The target was a bacterial DUF302 domain-containing protein with the sequence: MRKQVSGKYDEVLAKIPELLKGEGFGVLTRIDVTATVKEKLGVDFRRYQILGACNPKLAHQALTYEVGLGVMLPCNVAVWEDDAGKVIVSAVDPLQTIASQDPNLEPIARQVREKLSRVLAQL

The starting design was a 74-residue minibinder with the sequence: SDAAEIVQKPVDLIIEIEDFINENGSKNPKYIELFALYQNMIEEFKAALEAGDVDEMEKLYEEKKKEFEKFQSS

The two are predicted to dock like this:
């Protein structure tokens, strides 16, 4: 799931946690590659960040069927500026993962995909 | 700079693996391992980046690229 979004990187990045919250997702982890490269290596890097998002209700449902999914459960949402200066928002489609082959997980993954699709549509 | 290019390689590979999953993920006979590769790479990249460990980022790229190529050749 990938969308070129209108607007500036900082504005888009600020909207994503709010839109995710409206769909029941909290941002639990953040990899600010741009800022961390500057801090740790002292150089500039393209605007790029990965947000680890979790919907606790849907995560609890998924873990009820398969506890081993815990290491794979944060939905990673990537945001970057491409070489043309366009802002890209991207995530793995949950139905392209192990959830698509399990009748207990497929309905959960479908809800996650629908929620993430609504988030992308509002960017 | 050389440091920015070293960081760009694993970033590009993460994006490439994501694209491959979104196009072919559930149809790949090793889809569990493919998705695990993606998630593990992000976690290992975060750790190497936060440590400022350029050598580990290069090692990560080479190891994950070699692993990913196994999914693309079948």
């Amino acid at each position: 799931m990938r969308k070129q979004v209108s607007g500036k990187y900082d504005e888009v990045l600020a909207k994503i946690p709010e839109l995710l919250k409206g769909e029941g997702f909290g941002v639990l982890t953040r990899i600010d590659v741009t800022a961390t490269v500057k801090e740790k290596l002292g150089v500039d890097f393209r605007r790029y960040q990965i947000l680890g998002a979790c919907n606790p209700k849907l995560a609890h449902q998924a873990l009820t069927y398969e506890v081993g999914l815990g290491v794979m459960l944060p939905c990673n949402v990537a945001v970057w500026e491409d070489d043309a200066g366009k802002v890209i928002v991207s995530a793995v489609d949950p139905l392209q993962t192990i959830a698509s082959q399990d009748p207990n997980l497929e309905p959960i993954a479908r809800q996650v995909r629908e929620k993430l699709s609504r988030v992308l549509a509002q960017l | 700079s050389d440091a920015a290019e070293i960081v760009q390689k694993p970033v590009d590979l993460i994006i490439e693996i994501e694209d491959f999953i979104n196009e072919n993920g559930s149809k790949n006979p090793k889809y569990i391992e493919l998705f695990a590769l993606y998630q593990n790479m992000i976690e290992e990249f975060k750790a190497a980046l936060e440590a400022g460990d350029v050598d580990e980022m290069e090692k990560l790229y080479e190891e994950k690229k070699k692993e990913f190529e196994k999914f693309q050749s079948s």

The site combined hydrophobic side chains with exposed backbone and charged groups. The binder's first helix ran from target Val37, Phe45 and Tyr48, past Trp80 and Arg2, to the loop carrying Val92 and Gln96. Its second helix returned across target Met72 and Asn76 to Ile31 and Val33, and its third touched target Leu41. All structures and binding outcomes here were computed, not measured.

Trial 1 changed binder isoleucine 15 to valine, tyrosine 38 to phenylalanine, glutamine 39 to histidine and phenylalanine 45 to aspartate. The combination was predicted to hurt binding severely, so the starting design remained the template, the best design so far. The variant could not be placed reliably on the target. A charge where binder Phe45 had met target Val33 was a plausible cause, as was disruption of the hydrogen bonds from binder Gln39, but neither was isolated.

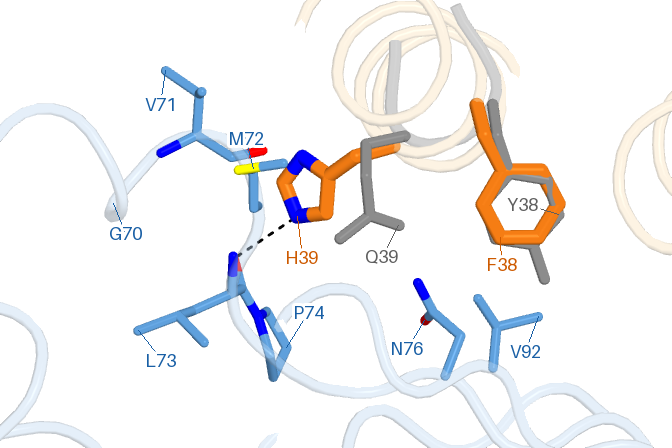
Glutamine 39 to histidine and tyrosine 38 to phenylalanine near target Met72, Asn76 and Val92, with old side chains gray, new ones orange and target residues blue. These views use one predicted model apiece and draw its polar contacts as dashes; some don't hold up in repeat predictions, and the text doesn't count them.

Trial 2 changed serine 1 to proline, asparagine 24 and serine 26 to aspartate, and glutamate 50 to arginine. In this binder, the replacements greatly impaired predicted binding. Asp26 kept the backbone pairing with target Gln96 but traded its other hydrogen bonds to that residue for one to target Ser100. Arg50 reached target Arg30 and Ile31. These contacts did not explain so large a loss.

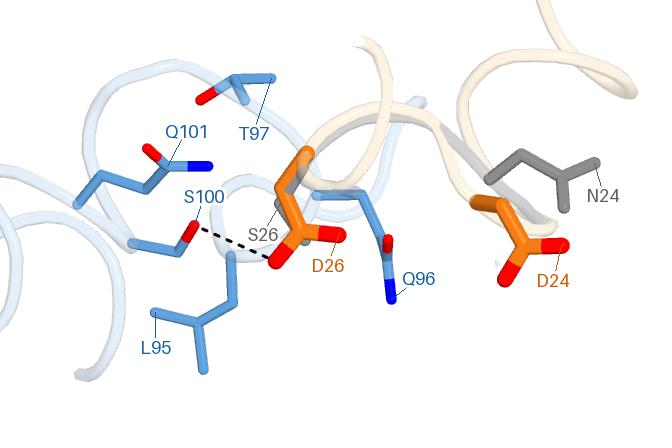
Serine 26 and asparagine 24 to aspartate, near target Gln96, Ser100 and Gln101.

In trial 3, phenylalanine 35 to tyrosine made the modelled interaction neither stronger nor weaker than the template's. Both rings lay against target Met72, Val92 and Thr97, suggesting that the patch had room for a hydroxyl but no use for it.

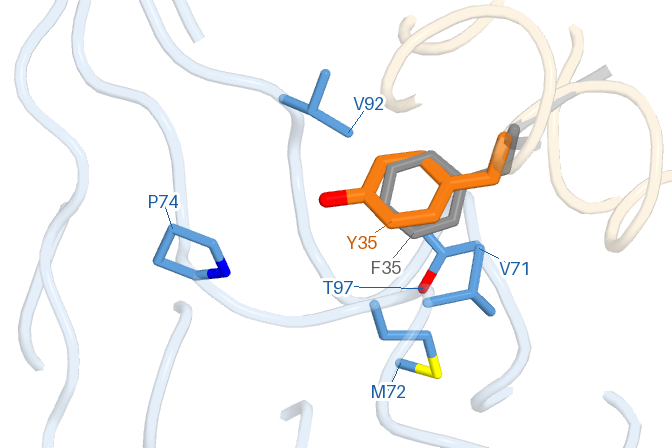
Phenylalanine 35 to tyrosine, beside target Met72, Val92 and Thr97.

Trial 4 changed alanine 4 to glycine, glutamate 18 to leucine, phenylalanine 35 to tyrosine and lysine 46 to glutamate. Predicted binding moved downward. Leu18 still touched target Ser90 but could not make glutamate's hydrogen bonds to that residue and the target Ala91 backbone. Glycine may also have loosened the first helix. Tyr35, neutral alone, was a less likely cause.

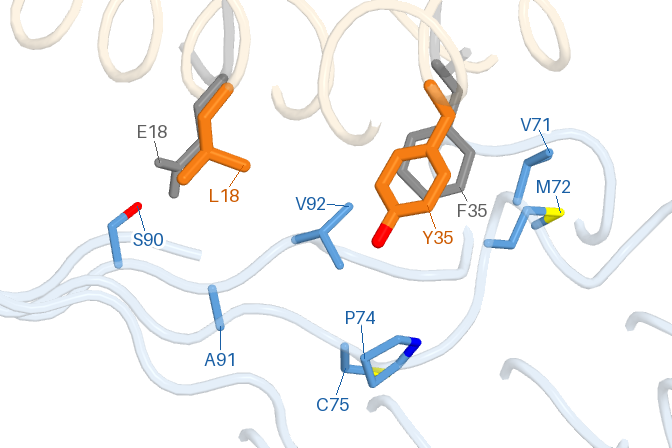
Phenylalanine 35 to tyrosine and glutamate 18 to leucine, with target Met72, Ser90, Ala91 and Val92.

In trial 5, the glutamine 8 to glutamate change was neutral for predicted binding. The side chain stayed against target Phe45, and its hydrogen bond to target Arg46 became a salt bridge. The cost of drawing a charge out of water may have offset the added attraction.

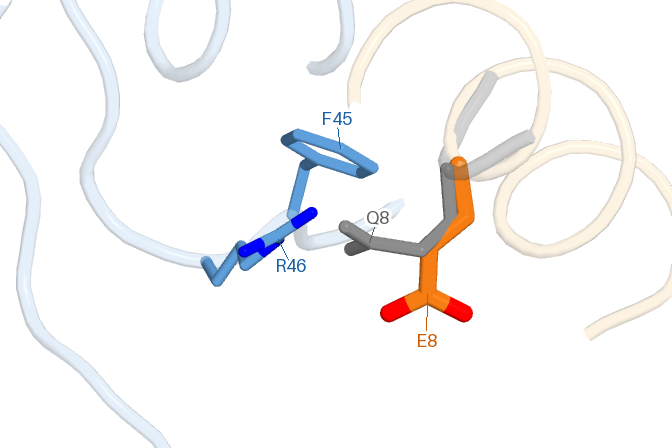
Glutamine 8 to glutamate, beside target Phe45 and Arg46.

Trial 6 changed aspartate 19 to glutamate, isoleucine 21 to leucine, lysine 46 to arginine and valine 54 to isoleucine. Introduced together, these had no appreciable effect on computed binding. Each preserved its chemical class, and positions 19, 46 and 54 kept their respective target partners, Arg2, Ile31 and Leu41. Position 21 shifted from target Gln96 to Val92.

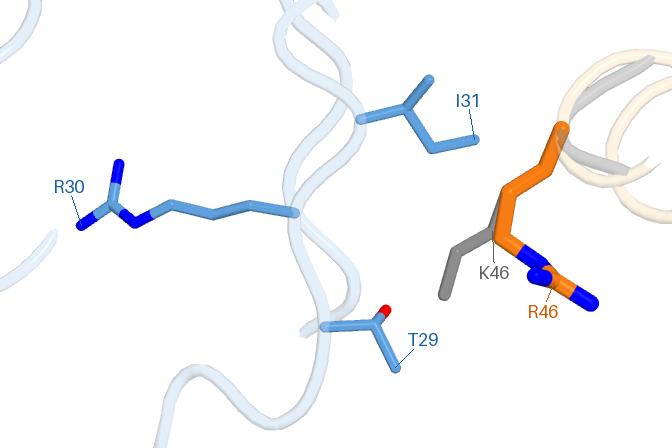
Lysine 46 to arginine, near target Thr29, Arg30 and Ile31.

Trial 7 changed tyrosine 31 to histidine, phenylalanine 45 to glutamate, leucine 49 to phenylalanine and glutamate 50 to tryptophan. Relative to the template, the predicted interaction became far weaker, and no dependable binding geometry emerged. Binder Phe45 and Leu49 had both covered target Val33. As in trial 1, an acid at this nonpolar patch was suspect, although the larger rings nearby could also have crowded it.

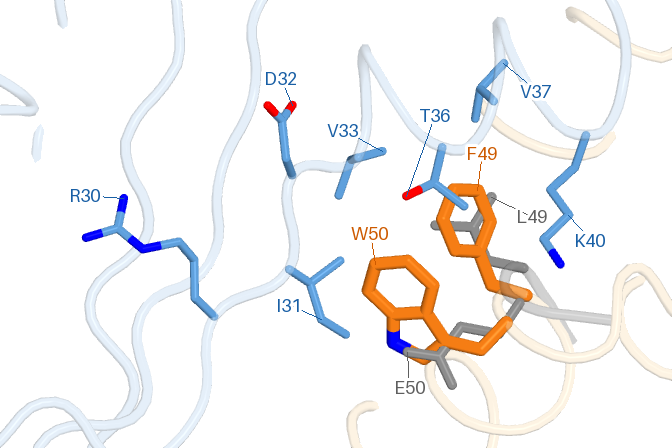
Leucine 49 to phenylalanine and glutamate 50 to tryptophan, near target Val33, Thr36 and Lys40.

After alanine 36 to valine in trial 8, modelled binding moved neither up nor down. Alanine had no consistent partner, and valine only grazed target Val71, probably burying little surface. Binder Tyr31 meanwhile lost contact with target Ile98 and Gln101.

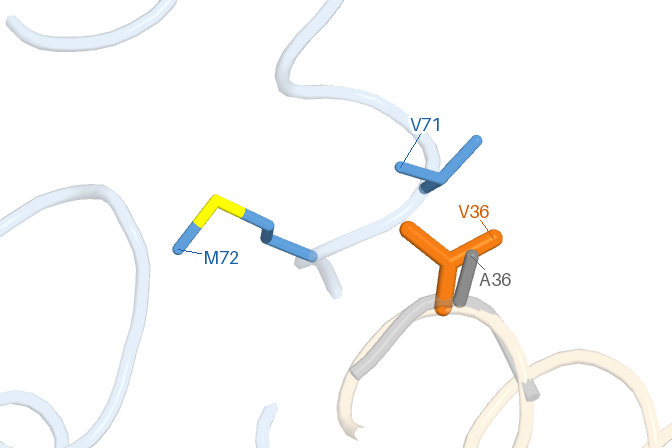
Alanine 36 to valine, near target Val71 and Met72.

In trial 9, the serine 1 to tyrosine change was predicted to hurt binding severely. Serine had only brushed target Val43, and tyrosine found no stable partner, so the contacts left the loss unexplained. Trial 2 had also replaced Ser1, and in both variants binder Ala3 gained contact with target Leu41.

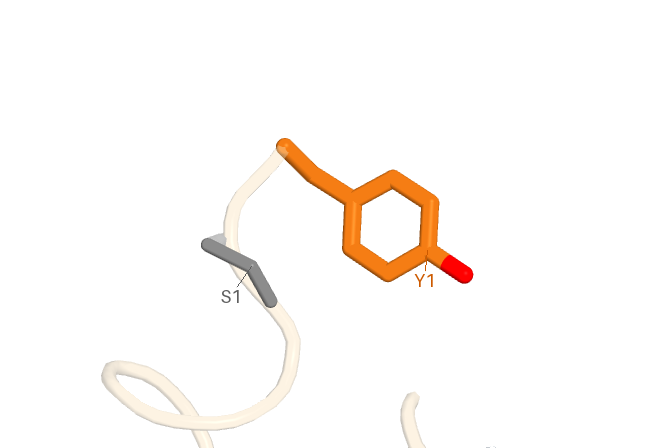
Serine 1 to tyrosine, with the old binder laid onto the new pose and no target residue close enough to draw.

When introduced in trial 10, valine 11 to leucine improved predicted binding. Valine had rested on target Phe45 and Tyr48, and the longer leucine kept both while reaching target Val33, apparently filling the hydrophobic cluster more completely. Elsewhere, binder Ala4 and Ala36 gained contact with target Phe45 and Val71, respectively, while some contacts with target Gln96 disappeared. The Leu11 design became the template.

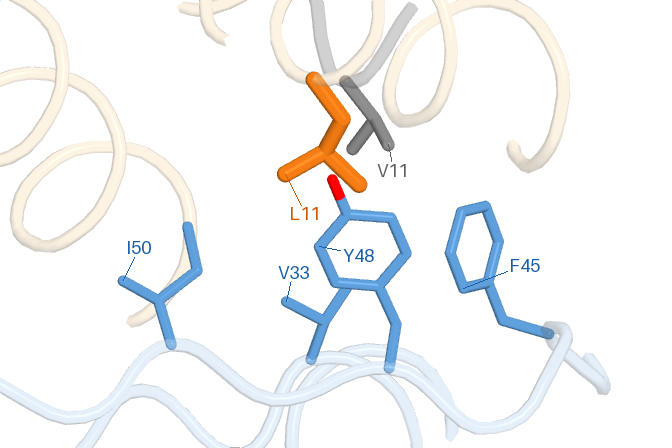
Valine 11 to leucine, among target Val33, Phe45, Tyr48 and Ile50.

Trial 11 changed glutamine 8 to histidine, tyrosine 31 to arginine, and isoleucine 42 and glutamate 50 to leucine. The modelled interaction was far weaker than the template's. His8 lacked the hydrogen bond to target Arg46, Arg31 gave up tyrosine's packing against target Ile98, and Leu11 no longer reached target Val33. Any of these losses might have outweighed the new contact between Leu50 and target Ile31.

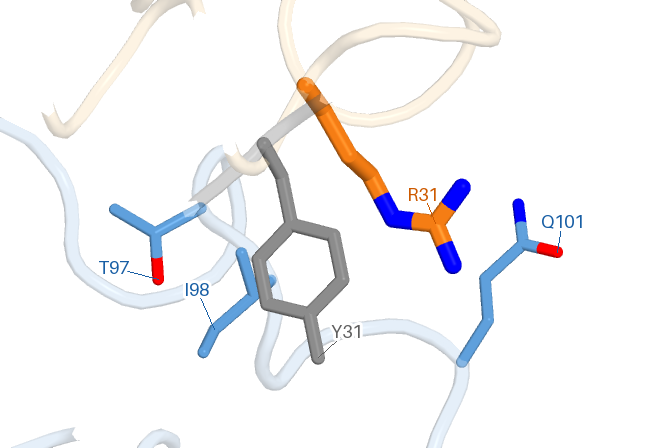
Tyrosine 31 to arginine, near target Thr97, Ile98 and Gln101.

With isoleucine 32 to methionine in trial 12, computed binding stayed about level. Isoleucine had scarcely reached target Val71, whereas methionine lay across target Gly68, Val71 and Ile98. The cost of ordering a more flexible side chain may have cancelled the extra packing.

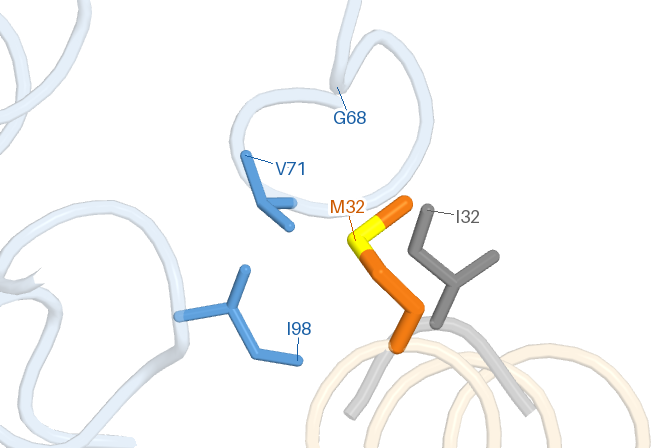
Isoleucine 32 to methionine, beside target Gly68, Val71 and Ile98.

Trial 13 changed alanine 4 and serine 26 to histidine, and phenylalanine 35 and lysine 46 to tyrosine. The set was predicted to hurt binding. His26 kept the backbone pairing with target Gln96 but lost serine's packing there and the hydrogen bond to target Gln101. Tyr35 lost contact with target Thr97. A poorer fit along this stretch was possible, but no single replacement could be blamed.

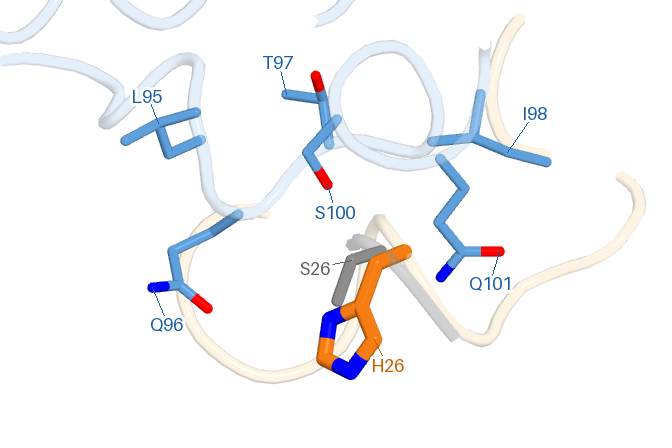
Serine 26 to histidine, near target Gln96, Thr97 and Gln101.

Trial 14 changed proline 29 to lysine, phenylalanine 35 to histidine, tyrosine 38 to lysine and glutamine 39 to asparagine. Introduced together, they improved predicted binding. Lys29 lay against target Ile98, whereas proline had made no lasting contact. The shorter Asn39 kept hydrogen bonds to target Asn76 and the Leu73 backbone and added one to the target Val71 backbone. His35 retained target Met72 and Val92 but not Thr97, and Lys38 retained target Val92 but not Asn76.

Binder Gly25 also formed backbone hydrogen bonds with target Gln96 and Ile98, perhaps because removing proline let the turn between the helices adjust. Individual contributions could not be separated, and all four replacements joined Leu11 in the template.

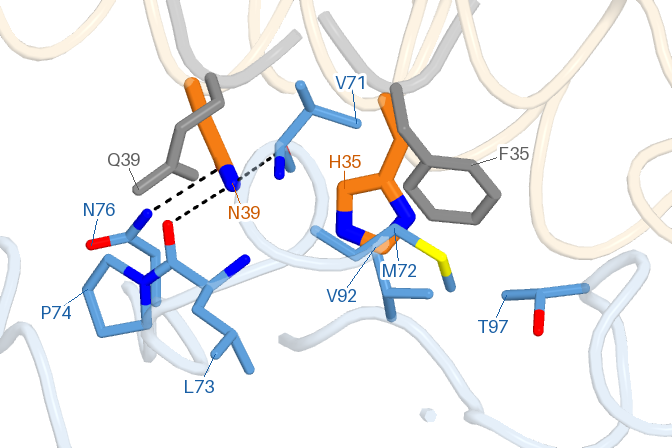
Glutamine 39 to asparagine and phenylalanine 35 to histidine, with target Val71, Met72, Leu73, Asn76 and Val92.

In trial 15, tyrosine 61 to glutamate made the predicted interaction weaker than the template's. Neither side chain made sustained contact with the target, yet binder Gly25 lost its backbone bonds to target Gln96 and Ile98, and binder Ile32 left target Val71. The third-helix tyrosine may have supported the binding helices from behind.

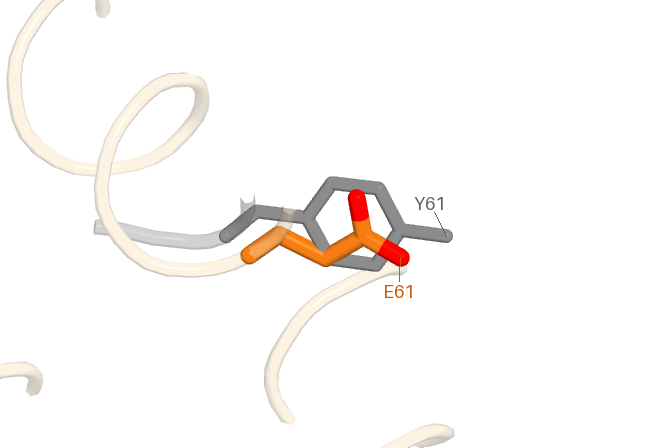
Tyrosine 61 to glutamate, with no target residue close enough to draw.

After glutamate 50 to aspartate in trial 16, modelled binding moved neither up nor down. The hydrogen bond to target Lys40 came from the binder's backbone and survived the shortening of the side chain.

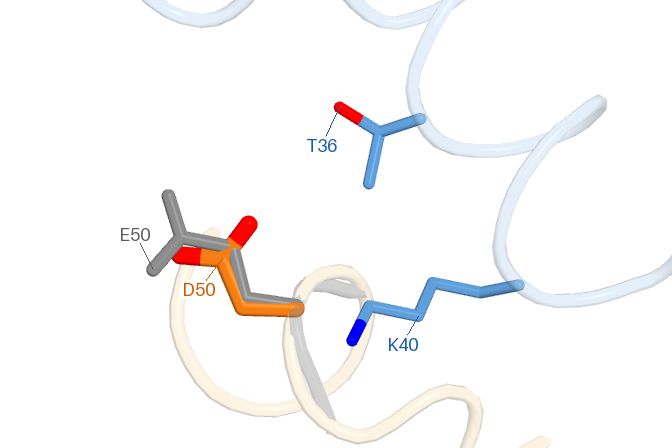
Glutamate 50 to aspartate, near target Thr36 and Lys40.

In trial 17, the lysine 46 to glycine change was neutral for predicted binding. Removing the side chain left only a glancing contact with target Ile31, suggesting that lysine's packing there had contributed little.

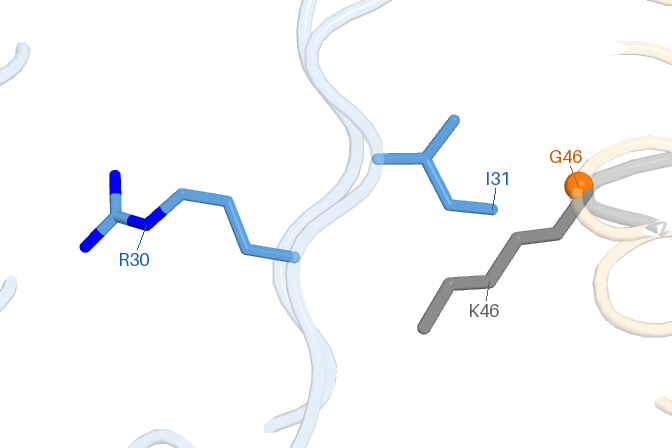
Lysine 46 to glycine, near target Arg30 and Ile31.

When introduced in trial 18, isoleucine 6 to threonine had no appreciable effect on computed binding. Neither residue consistently touched the target, which probably explained the tolerance for a smaller, polar side chain.

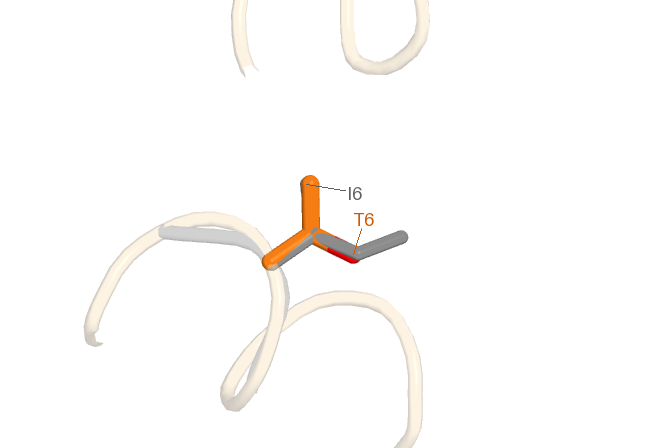
Isoleucine 6 to threonine, with no target residue near enough to show.

The best design overall came from trial 14 and carried Leu11, Lys29, His35, Lys38 and Asn39. It had a confidently modelled interface and was predicted to bind better than the starting design. Its sequence was: SDAAEIVQKPLDLIIEIEDFINENGSKNKKYIELHALKNNMIEEFKAALEAGDVDEMEKLYEEKKKEFEKFQSS

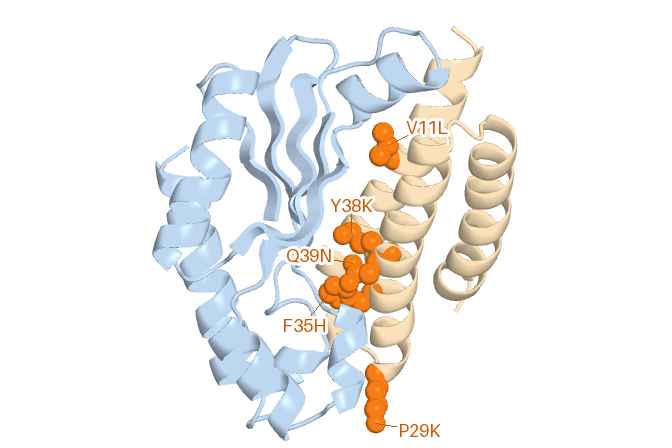
The final complex, with the target pale blue, the binder pale orange and side chains that differ from the start as orange spheres.

The predictions favored a binder that covered target Val33, Phe45 and Tyr48 with nonpolar side chains. Leucine at binder position 11 was the only individually demonstrated gain, and binder Val7, Phe45 and Leu49 completed that patch. The favored polar contacts joined binder Gln8 (or glutamate) to target Arg46, binder Glu18 to target Ser90 and Arg2, and binder Asn22, Gly25 and Ser26 to the target backbone between Ala91 and Ile98. On the second helix, a short amide at 39, histidine at 35 and lysines at 29 and 38 were favored as a group. Positions 6 and 46 tolerated smaller residues, and added contact at 32 or 36 brought no predicted gain.

The predictions argued against tyrosine at binder position 1 and glutamate at 61, although neither engaged the target. Acids at 45, leucine at 18, replacement of Ser26 or Tyr31, and bulky residues at 50 also appeared best avoided, but that evidence came only from combined replacements.